# Side-chain changes at the interface of a minibinder and an anti-sigma factor antagonist

The surface covered on the target, an anti-sigma factor antagonist from Streptomyces, was mostly helical, with leucines and a methionine lying among serines, threonines and arginines. A 91-residue minibinder laid its first two helices across it. All structures were models, and every effect on binding was predicted by evaluating those models, not measured.

Target sequence: MVAQVVAQEGGADVVALVGEIDYDSAQVFSDCLLDRLADAAGGEGGPRPCRVVLDLSAMGFMDSYGLSRVLAHERLLRASGGWLRLAAPHGQTRRLLETTGMEDVLPVHPDVPSALAGADRPGPAESL

Starting binder: SKEEEFKEKLRKLLKKIYLLILELEDPNDADALAEIAELVIEMIENPNKKDVFKREFPAKEAYKRAKKAVKDPEEFEELIEELEELVEEYA

Predicted structure:
Amino acid sequence: MVAQVVAQEGGADVVALVGEIDYDSAQVFSDCLLDRLADAAGGEGGPRPCRVVLDLSAMGFMDSYGLSRVLAHERLLRASGGWLRLAAPHGQTRRLLETTGMEDVLPVHPDVPSALAGADRPGPAESL
Amino acid sequence: SKEEEFKEKLRKLLKKIYLLILELEDPNDADALAEIAELVIEMIENPNKKDVFKREFPAKEAYKRAKKAVKDPEEFEELIEELEELVEEYA
């Protein structure tokens, strides 16, 4: 499994996930996100919000351990004043998000441009 | 159907497990809750495997680790009791 920053746009990092994320490989994802958080915290000009789009277009498989790490790091990004958005889930990964109901919790978008432009979460229209 | 009702209740509990993960102070503690979630997902996909859940879930180390990690241990215990009751009632 590979996690790599492939673009930086509008104050956000686009991180491509390639392969499979499971119990054995989830740390590769965690290390990438922790590096982004550290960069946001220690950059010149002081701390800034950490904003990440996860590009899932090349992700073949995600298990419950992988998803749990995504959620745990979403909390950290949100604590920085930033956000985590998912782009282009498909196949088994899309089914996992549907089965777990996480598309109600995490912003899921059809592609990276939509995620960069999009809202943080579905359903804030009911934030009243 | 009885089976579809069972799955729908499992999905609601599964969502609650992932919401507990969002509350964790330490992201490394998520693995214990994820182990429980994996068993629930397997039951949703294979509802005739409830006996597997009962055998695997009393793997008490995952329960102990999850209980220590969550913000509200009583909320976690109630969730697990609800899950156990649901599995027991489905025939």
């Amino acid at each position: 499994m590979v996690a790599q920053v492939v673009a930086q746009e509008g104050g956000a990092d686009v991180v491509a996930l390639v392969g499979e994320i499971d119990y054995d490989s989830a740390q590769v994802f965690s290390d990438c996100l922790l590096d982004r958080l550290a960069d946001a915290a220690g950059g010149e000009g002081g701390p800034r919000p950490c904003r990440v789009v996860l590009d899932l277009s090349a992700m073949g498989f995600m298990d419950s351990y992988g998803l749990s790490r995504v959620l745990a790091h979403e909390r950290l990004l949100r604590a920085s004043g930033g956000w985590l958005r998912l782009a282009a889930p498909h196949g088994q990964t899309r089914r996992l998000l549907e089965t777990t109901g996480m598309e109600d919790v995490l912003p899921v978008h059809p592609d990276v441009p939509s995620a960069l432009a999009g809202a943080d979460r579905p359903g804030p229209a009911e934030s009243l | 159907s009885k089976e579809e009702e069972f799955k729908e209740k499992l999905r609601k509990l599964l969502k609650k497990i992932y919401l507990l993960i969002l509350e964790l102070e330490d992201p490394n503690d998520a693995d214990a809750l994820a182990e429980i979630a994996e068993l629930v997902i397997e039951m949703i996909e294979n509802p005739n495997k409830k006996d597997v859940f009962k055998r695997e879930f009393p793997a008490k180390e995952a329960y102990k680790r999850a209980k220590k990690a969550v913000k509200d241990p009583e909320e976690f215990e109630e969730l697990i009791e609800e899950l156990e009751e649901l599995v027991e009632e489905y025939a």

On the binder's first helix, Leu14, Tyr18, Ile21 and Leu22 together covered target Leu67, Ser68, Leu71, Thr99, Thr100 and Met102. The second helix ran from target Leu76 past Arg69 to Ser64. In each round, a script applied one or more swaps to the baseline, the best design up to that point.

## The turn between the helices and the Ser64 face

Round 1 made the swap E23P at the end of the first helix, where the glutamate only grazed target Arg75. Predicted affinity was essentially unchanged, and the baseline stood. Proline grazed the same arginine, and although neighboring Leu24 lost its backbone hydrogen bond to it, there was no evident net cost.

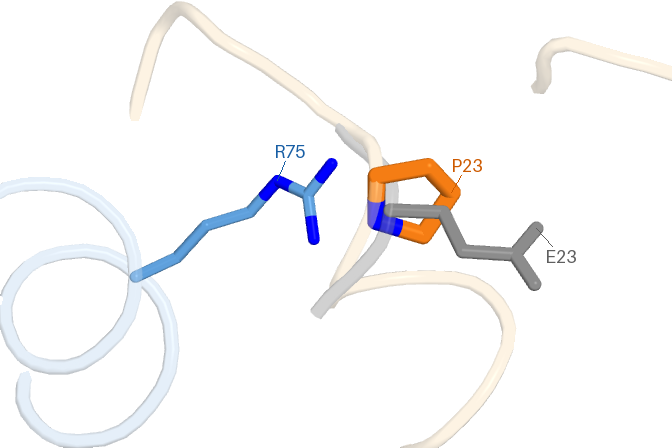
E23P beside target Arg75, with the old side chain in gray, the new one in orange and target residues in blue. Each close-up shows one of several predicted models, with close polar atoms joined by dashes; the discussion ignores those that don't recur across predictions.

In round 2, A34G removed the methyl group of an alanine that rested on target Tyr65 and made a backbone hydrogen bond to target Ser64. Predicted affinity increased greatly, and the variant became the baseline. Glycine kept the hydrogen bond and gave up the Tyr65 contact, while binder Lys15 and Leu19 reached target Gly101 and Val105. Losing the methyl may have let the binder settle more closely.

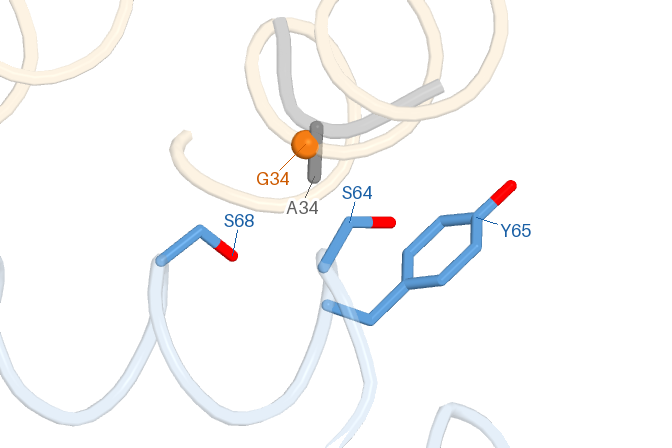
A34G with target Ser64, Tyr65 and Ser68.

One helical turn along, round 3 tested A37G, at an alanine that just brushed target Ser64. This swap was computed to be favorable and was carried forward. Glycine also made little contact, but binder Glu38 now lay against Ser64 in place of hydrogen bonding to it. Extra room near the serine plausibly outweighed glycine's usual cost to helix stability.

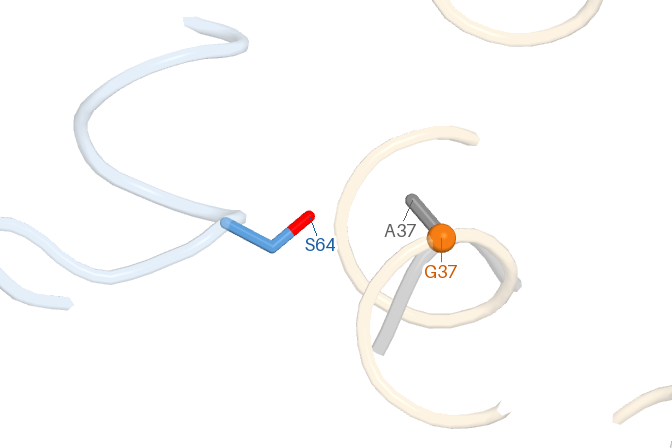
A37G near target Ser64.

Round 4 combined E23K/P27K/G34A. Glu23 had skimmed target Arg75, Pro27 had sat on target Ala72 and Leu76, and Gly34 had held the backbone bond to Ser64. Predicted affinity fell sharply, and no reliable binding arrangement emerged. Restoring the methyl and placing lysines near target arginines could both have contributed.

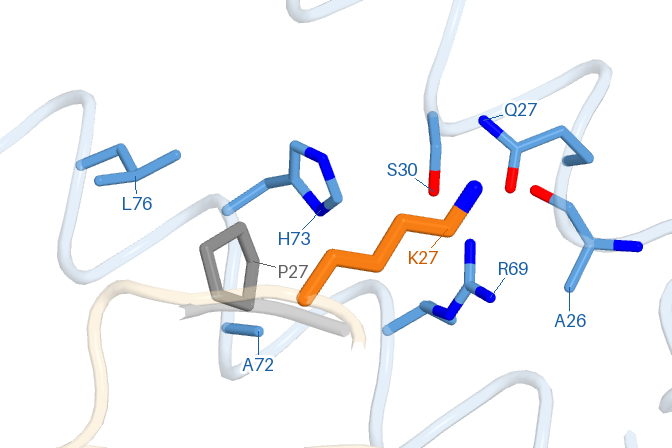
P27K, laid onto the earlier design's pose, with target Arg69, Ala72, His73 and Leu76 among the residues drawn.

## Margins of the binding surface

The swaps of round 5, E35W/I44T, replaced a glutamate lying against target Tyr65 and an isoleucine at the fringe of target Thr99. The pair was predicted to diminish binding and was dropped. Both new residues had the same partners as the old, so the contacts offered no explanation.

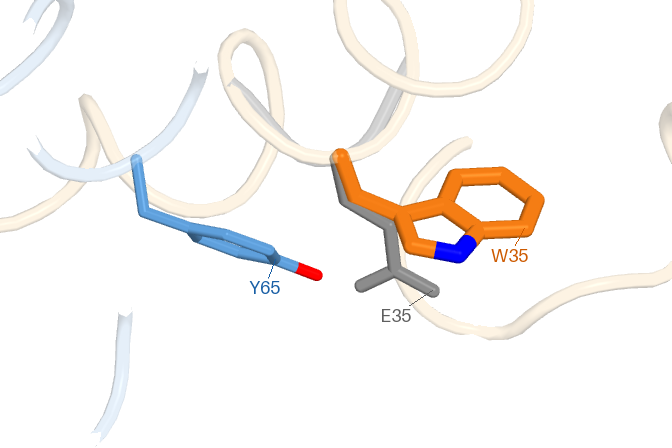
E35W next to target Tyr65.

Round 6 introduced R11F/I21M/E25S. Arg11 and Glu25 had only light contact with target Thr99 and Arg75, respectively, whereas Ile21 was seated on target Ser68, Leu71 and Ala72. Predicted affinity was much lower, and the binder could not be placed with confidence. Losing the branched isoleucine was one possible cause, though its effect was not isolated.

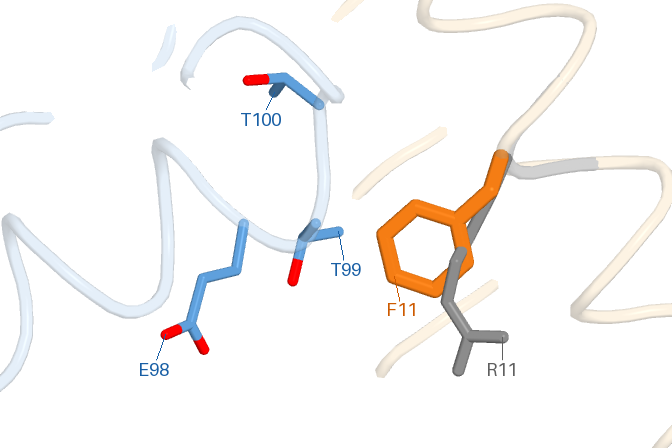
R11F, laid onto the earlier design's pose, with target Glu98, Thr99 and Thr100.

In round 7, K49Y altered a loop lysine that had no lasting contact with the target. The result was a large decrease in predicted affinity. Tyrosine stayed clear of the target too, and the few contacts gained elsewhere did not account for the loss.

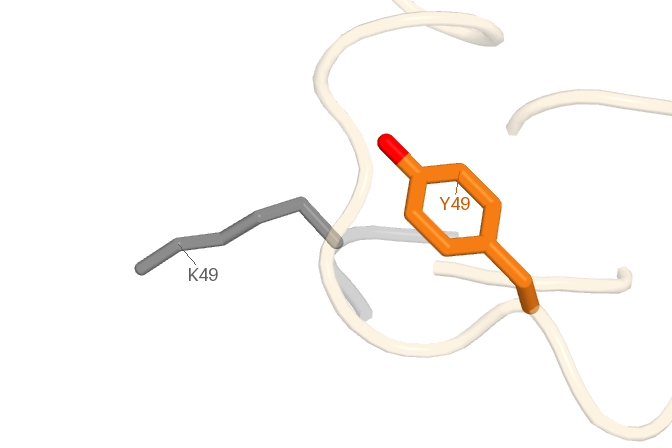
K49Y, with the old binder laid onto the new pose and no target residue near enough to be drawn.

## Around target Ser68, Arg69 and Leu71

Round 8 used D31E to lengthen the aspartate that formed a salt bridge with target Arg69. It was computed to be strongly unfavorable. Glutamate lost the bridge and only skirted target Tyr23, Tyr65, Ser68 and Arg69. With the charge preserved, the extra methylene had probably put the carboxylate out of position.

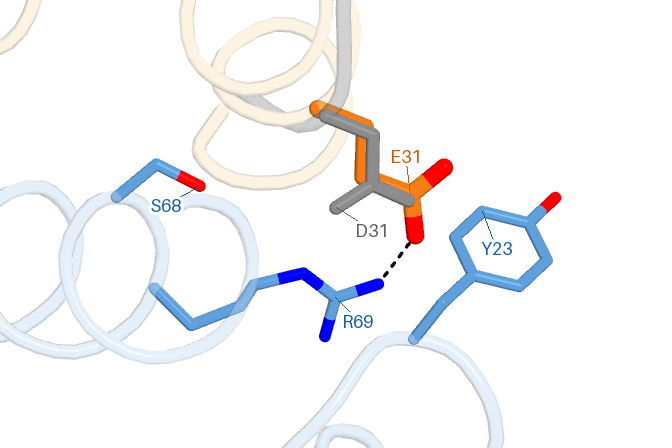
D31E with target Tyr23, Ser68 and Arg69.

Round 9 brought in Y18A/I21W/E35F. Tyr18 had hydrogen bonded to target Ser64 and nestled among Leu67, Leu71, Thr100 and Met102; Ile21 had covered target Ser68, Leu71 and Ala72; and Glu35 had leaned on target Tyr65. Predicted affinity decreased steeply, with no dependable model of the complex. Alanine may have left a cavity while tryptophan crowded the adjacent surface.

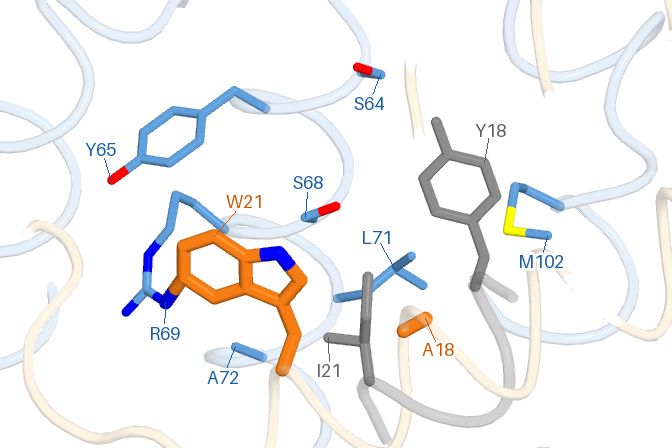
Y18A/I21W with target residues including Ser64, Ser68, Leu71, Ala72 and Met102.

In round 10, A30P replaced an alanine that touched target Ser68 and made a backbone hydrogen bond to it. Predicted affinity was far lower, and the binder's placement became uncertain. Proline, bulkier and lacking an amide hydrogen, probably disturbed this close backbone approach.

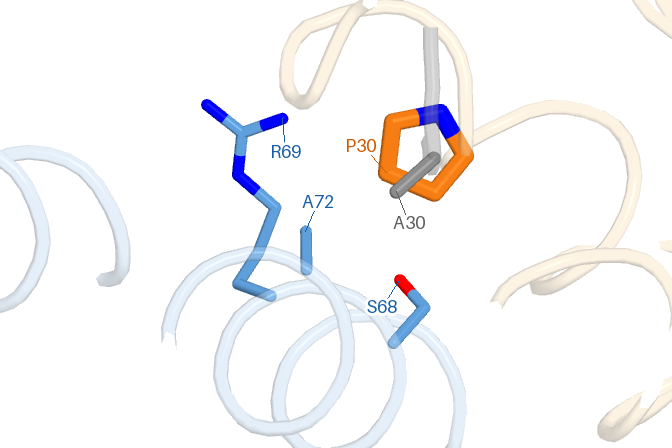
A30P with target Ser68, Arg69 and Ala72.

Round 11 paired L22M/G34N, changing a leucine set against target Leu71 and the glycine bonded to target Ser64. Predicted affinity decreased. Methionine kept Leu71, reached target Glu74 and Val105, and made a backbone bond to target Arg78. Asparagine hydrogen bonded to Ser64 and pressed on Tyr65 and Ser68, but binder Ala30 lost its bond to Ser68. As with alanine, a side chain at position 34 may have held the helix away, although the methionine could have shared the blame.

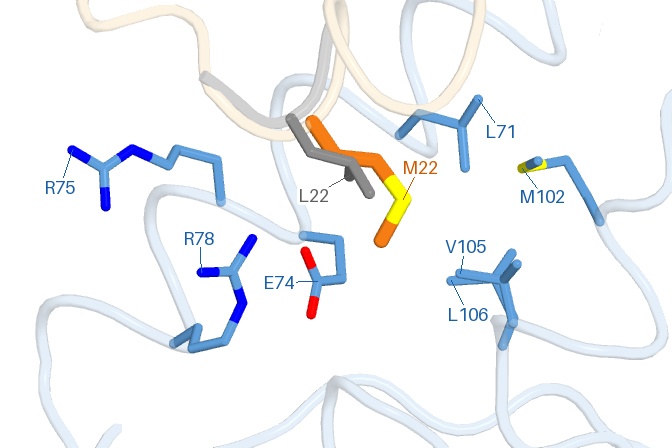
L22M with target residues including Leu71, Glu74, Arg78 and Val105.

With A30Q, round 12 returned to the alanine on target Ser68. This swap was predicted to diminish binding severely. Glutamine met target Tyr65 instead, and the whole binder shifted, separating its Leu14 and Tyr18 from target Thr99 and Thr100, respectively. Together with the proline result, this suggested little room for anything larger than alanine.

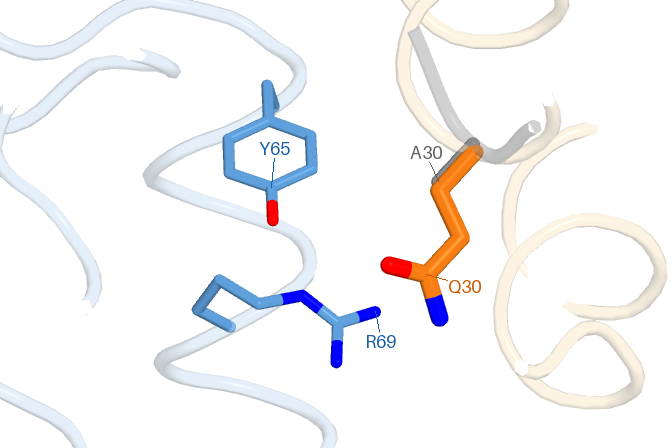
A30Q, with the old binder laid onto the new pose, beside target Tyr65 and Arg69.

## The hydrophobic patch and the Arg75 end

Round 13 tested Y18F/L24F. Tyr18 lay in the patch around target Leu71 and Met102 with a hydrogen bond to Ser64, and the backbone of Leu24 bonded to target Arg75. The pair was predicted to boost binding and joined the baseline. Phe18 contacted target Ser64, Leu71, Thr100 and Met102 without the hydrogen bond, Phe24 only grazed Arg75, and binder Leu19 gained Met102. A fully nonpolar ring may have suited the patch, but neither swap could be credited alone.

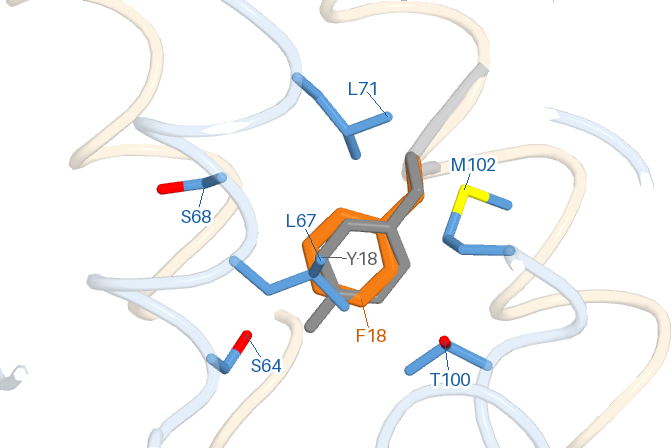
Y18F with target Ser64, Leu67, Ser68, Leu71, Thr100 and Met102.

Round 14 repeated E23P on this baseline, where Glu23 still brushed target Arg75. This time predicted affinity was lower. Proline had no persistent target contact, binder Leu22 lost its backbone bond to Arg75, and binder Pro27 left target Leu76. Tolerance of proline seemed to depend on the surrounding sequence, perhaps on the newly adjacent Phe24.

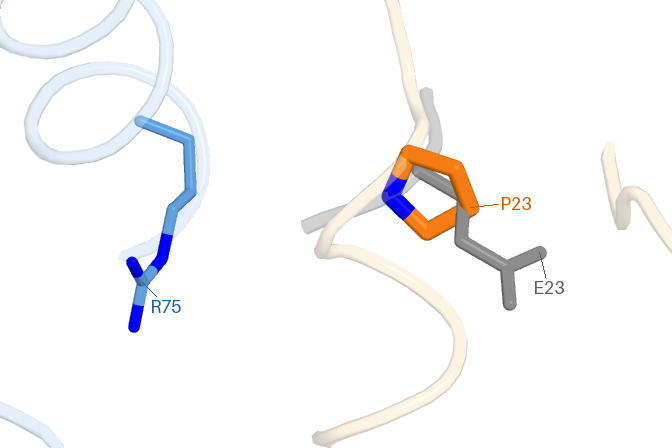
E23P near target Arg75.

In round 15, P27F replaced the proline that opened the second helix and rested on target His73 and Leu76. The change was computed to be unfavorable. Phenylalanine kept His73 and reached target Ser30, Leu34 and Arg69, but lost Leu76. The compact proline probably fitted better and may also have helped start the helix.

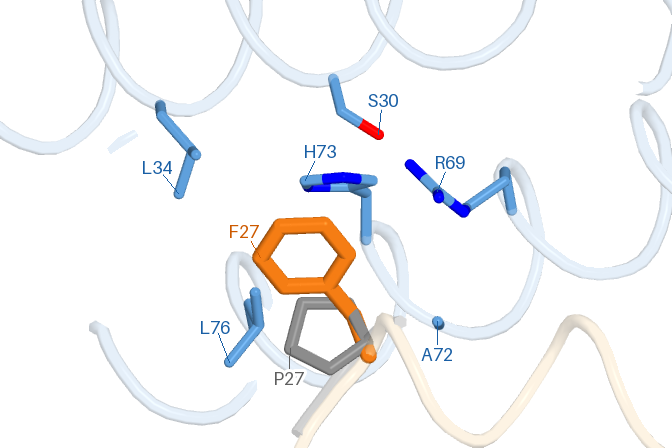
P27F with target Ser30, Leu34, Arg69, Ala72, His73 and Leu76.

## Outer helices and the rim of the site

Round 16 made the swaps N28E/K54L/A69L. Asn28 had hydrogen bonded to target Arg69, while binder Lys54 and Ala69, on the third and fourth helices, had no regular target contact. Predicted affinity increased, and all three were retained. Glu28 only approached target Arg69, and both leucines stayed off the interface. The contacts did not explain the gain; longer-range charge attraction or a steadier binder fold were possibilities.

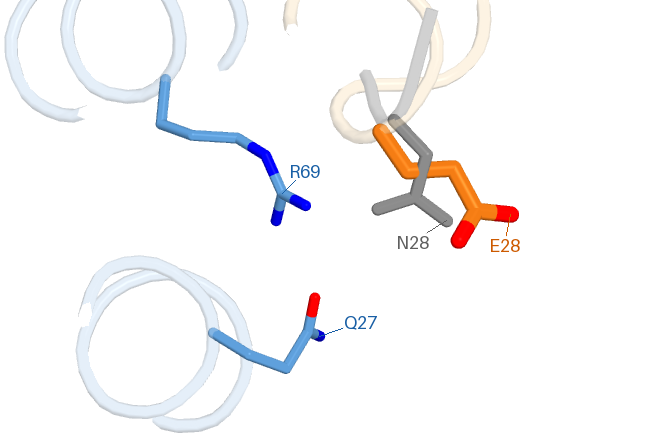
N28E with target Gln27 and Arg69.

Round 17 examined L22M alone, at the leucine that lay on target Leu71 and made a backbone bond to Arg75. Predicted affinity declined. Methionine kept the bond but lost Leu71. Since round 11 had also fared worse with that contact intact, methionine's greater flexibility may have been the common drawback.

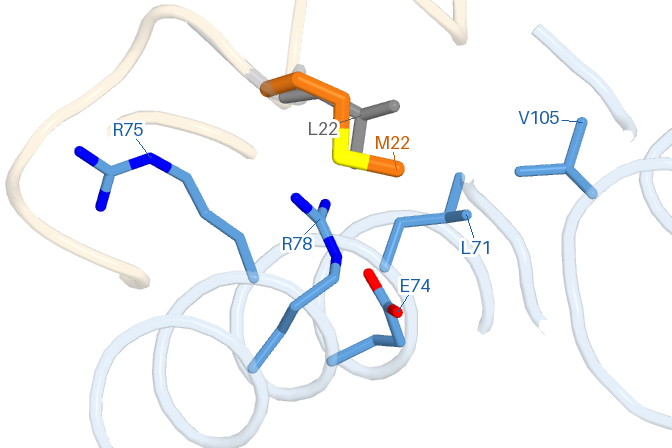
L22M with target Leu71, Glu74, Arg75, Arg78 and Val105.

In round 18, E38Y replaced a glutamate that hydrogen bonded with target Ser64 but sat close to the like charge of target Asp63. Predicted affinity was about the same, so the baseline stood. Tyrosine kept its backbone bond to Ser64 and lay against Ser64 and Tyr65. Relief of the repulsion may have been offset by the lost hydrogen bond to the serine's backbone.

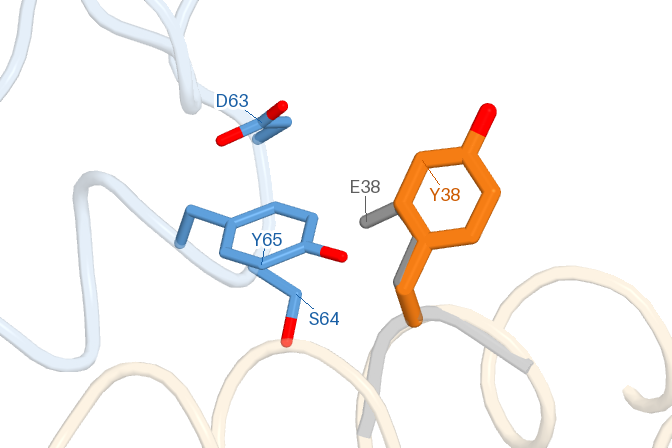
E38Y with target Asp63, Ser64 and Tyr65.

## What the target asked of a binder

The best design overall came from round 16 and carried Y18F/L24F/N28E/A34G/A37G/K54L/A69L. Its interface was modelled with confidence, and its predicted affinity was far higher than that of the starting binder.

Final binder: SKEEEFKEKLRKLLKKIFLLILEFEDPEDADALGEIGELVIEMIENPNKKDVFLREFPAKEAYKRAKKLVKDPEEFEELIEELEELVEEYA

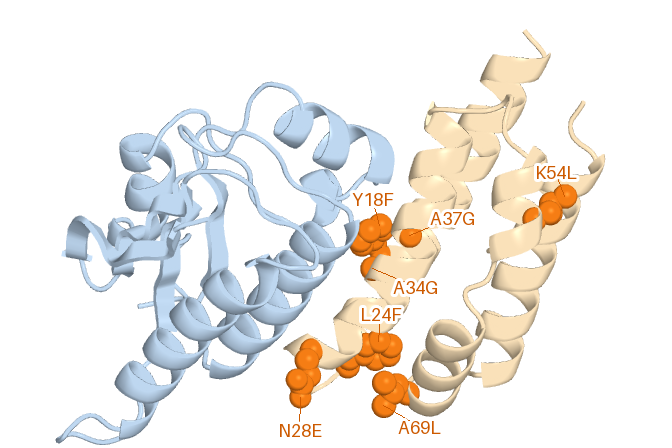
The final complex, with the target in pale blue, the binder in pale orange and side chains that differ from the start as orange spheres.

On the first helix, the predictions favored an aromatic ring at position 18 and branched nonpolar residues at 21 and 22, covering the patch around target Leu71 and Met102. Only position 22 was tested alone. Binder Leu14 and Leu19 extended this cover, and Lys15 paired with target Asp104.

On the second helix, they favored small side chains: proline at 27 against target His73 and Leu76, alanine at 30 against Ser68, and glycines at 34 and 37 by Ser64. Position 31 did best with the short aspartate bridging to target Arg69, while position 38 accepted glutamate or tyrosine.

The changes to avoid, by these predictions, were added bulk at 27, 30 or 34, a longer acid at 31, methionine at 22, proline at 23 in the later background, and tyrosine at 49 despite its distance from the target. Close fit generally appeared to matter more than reaching additional target residues.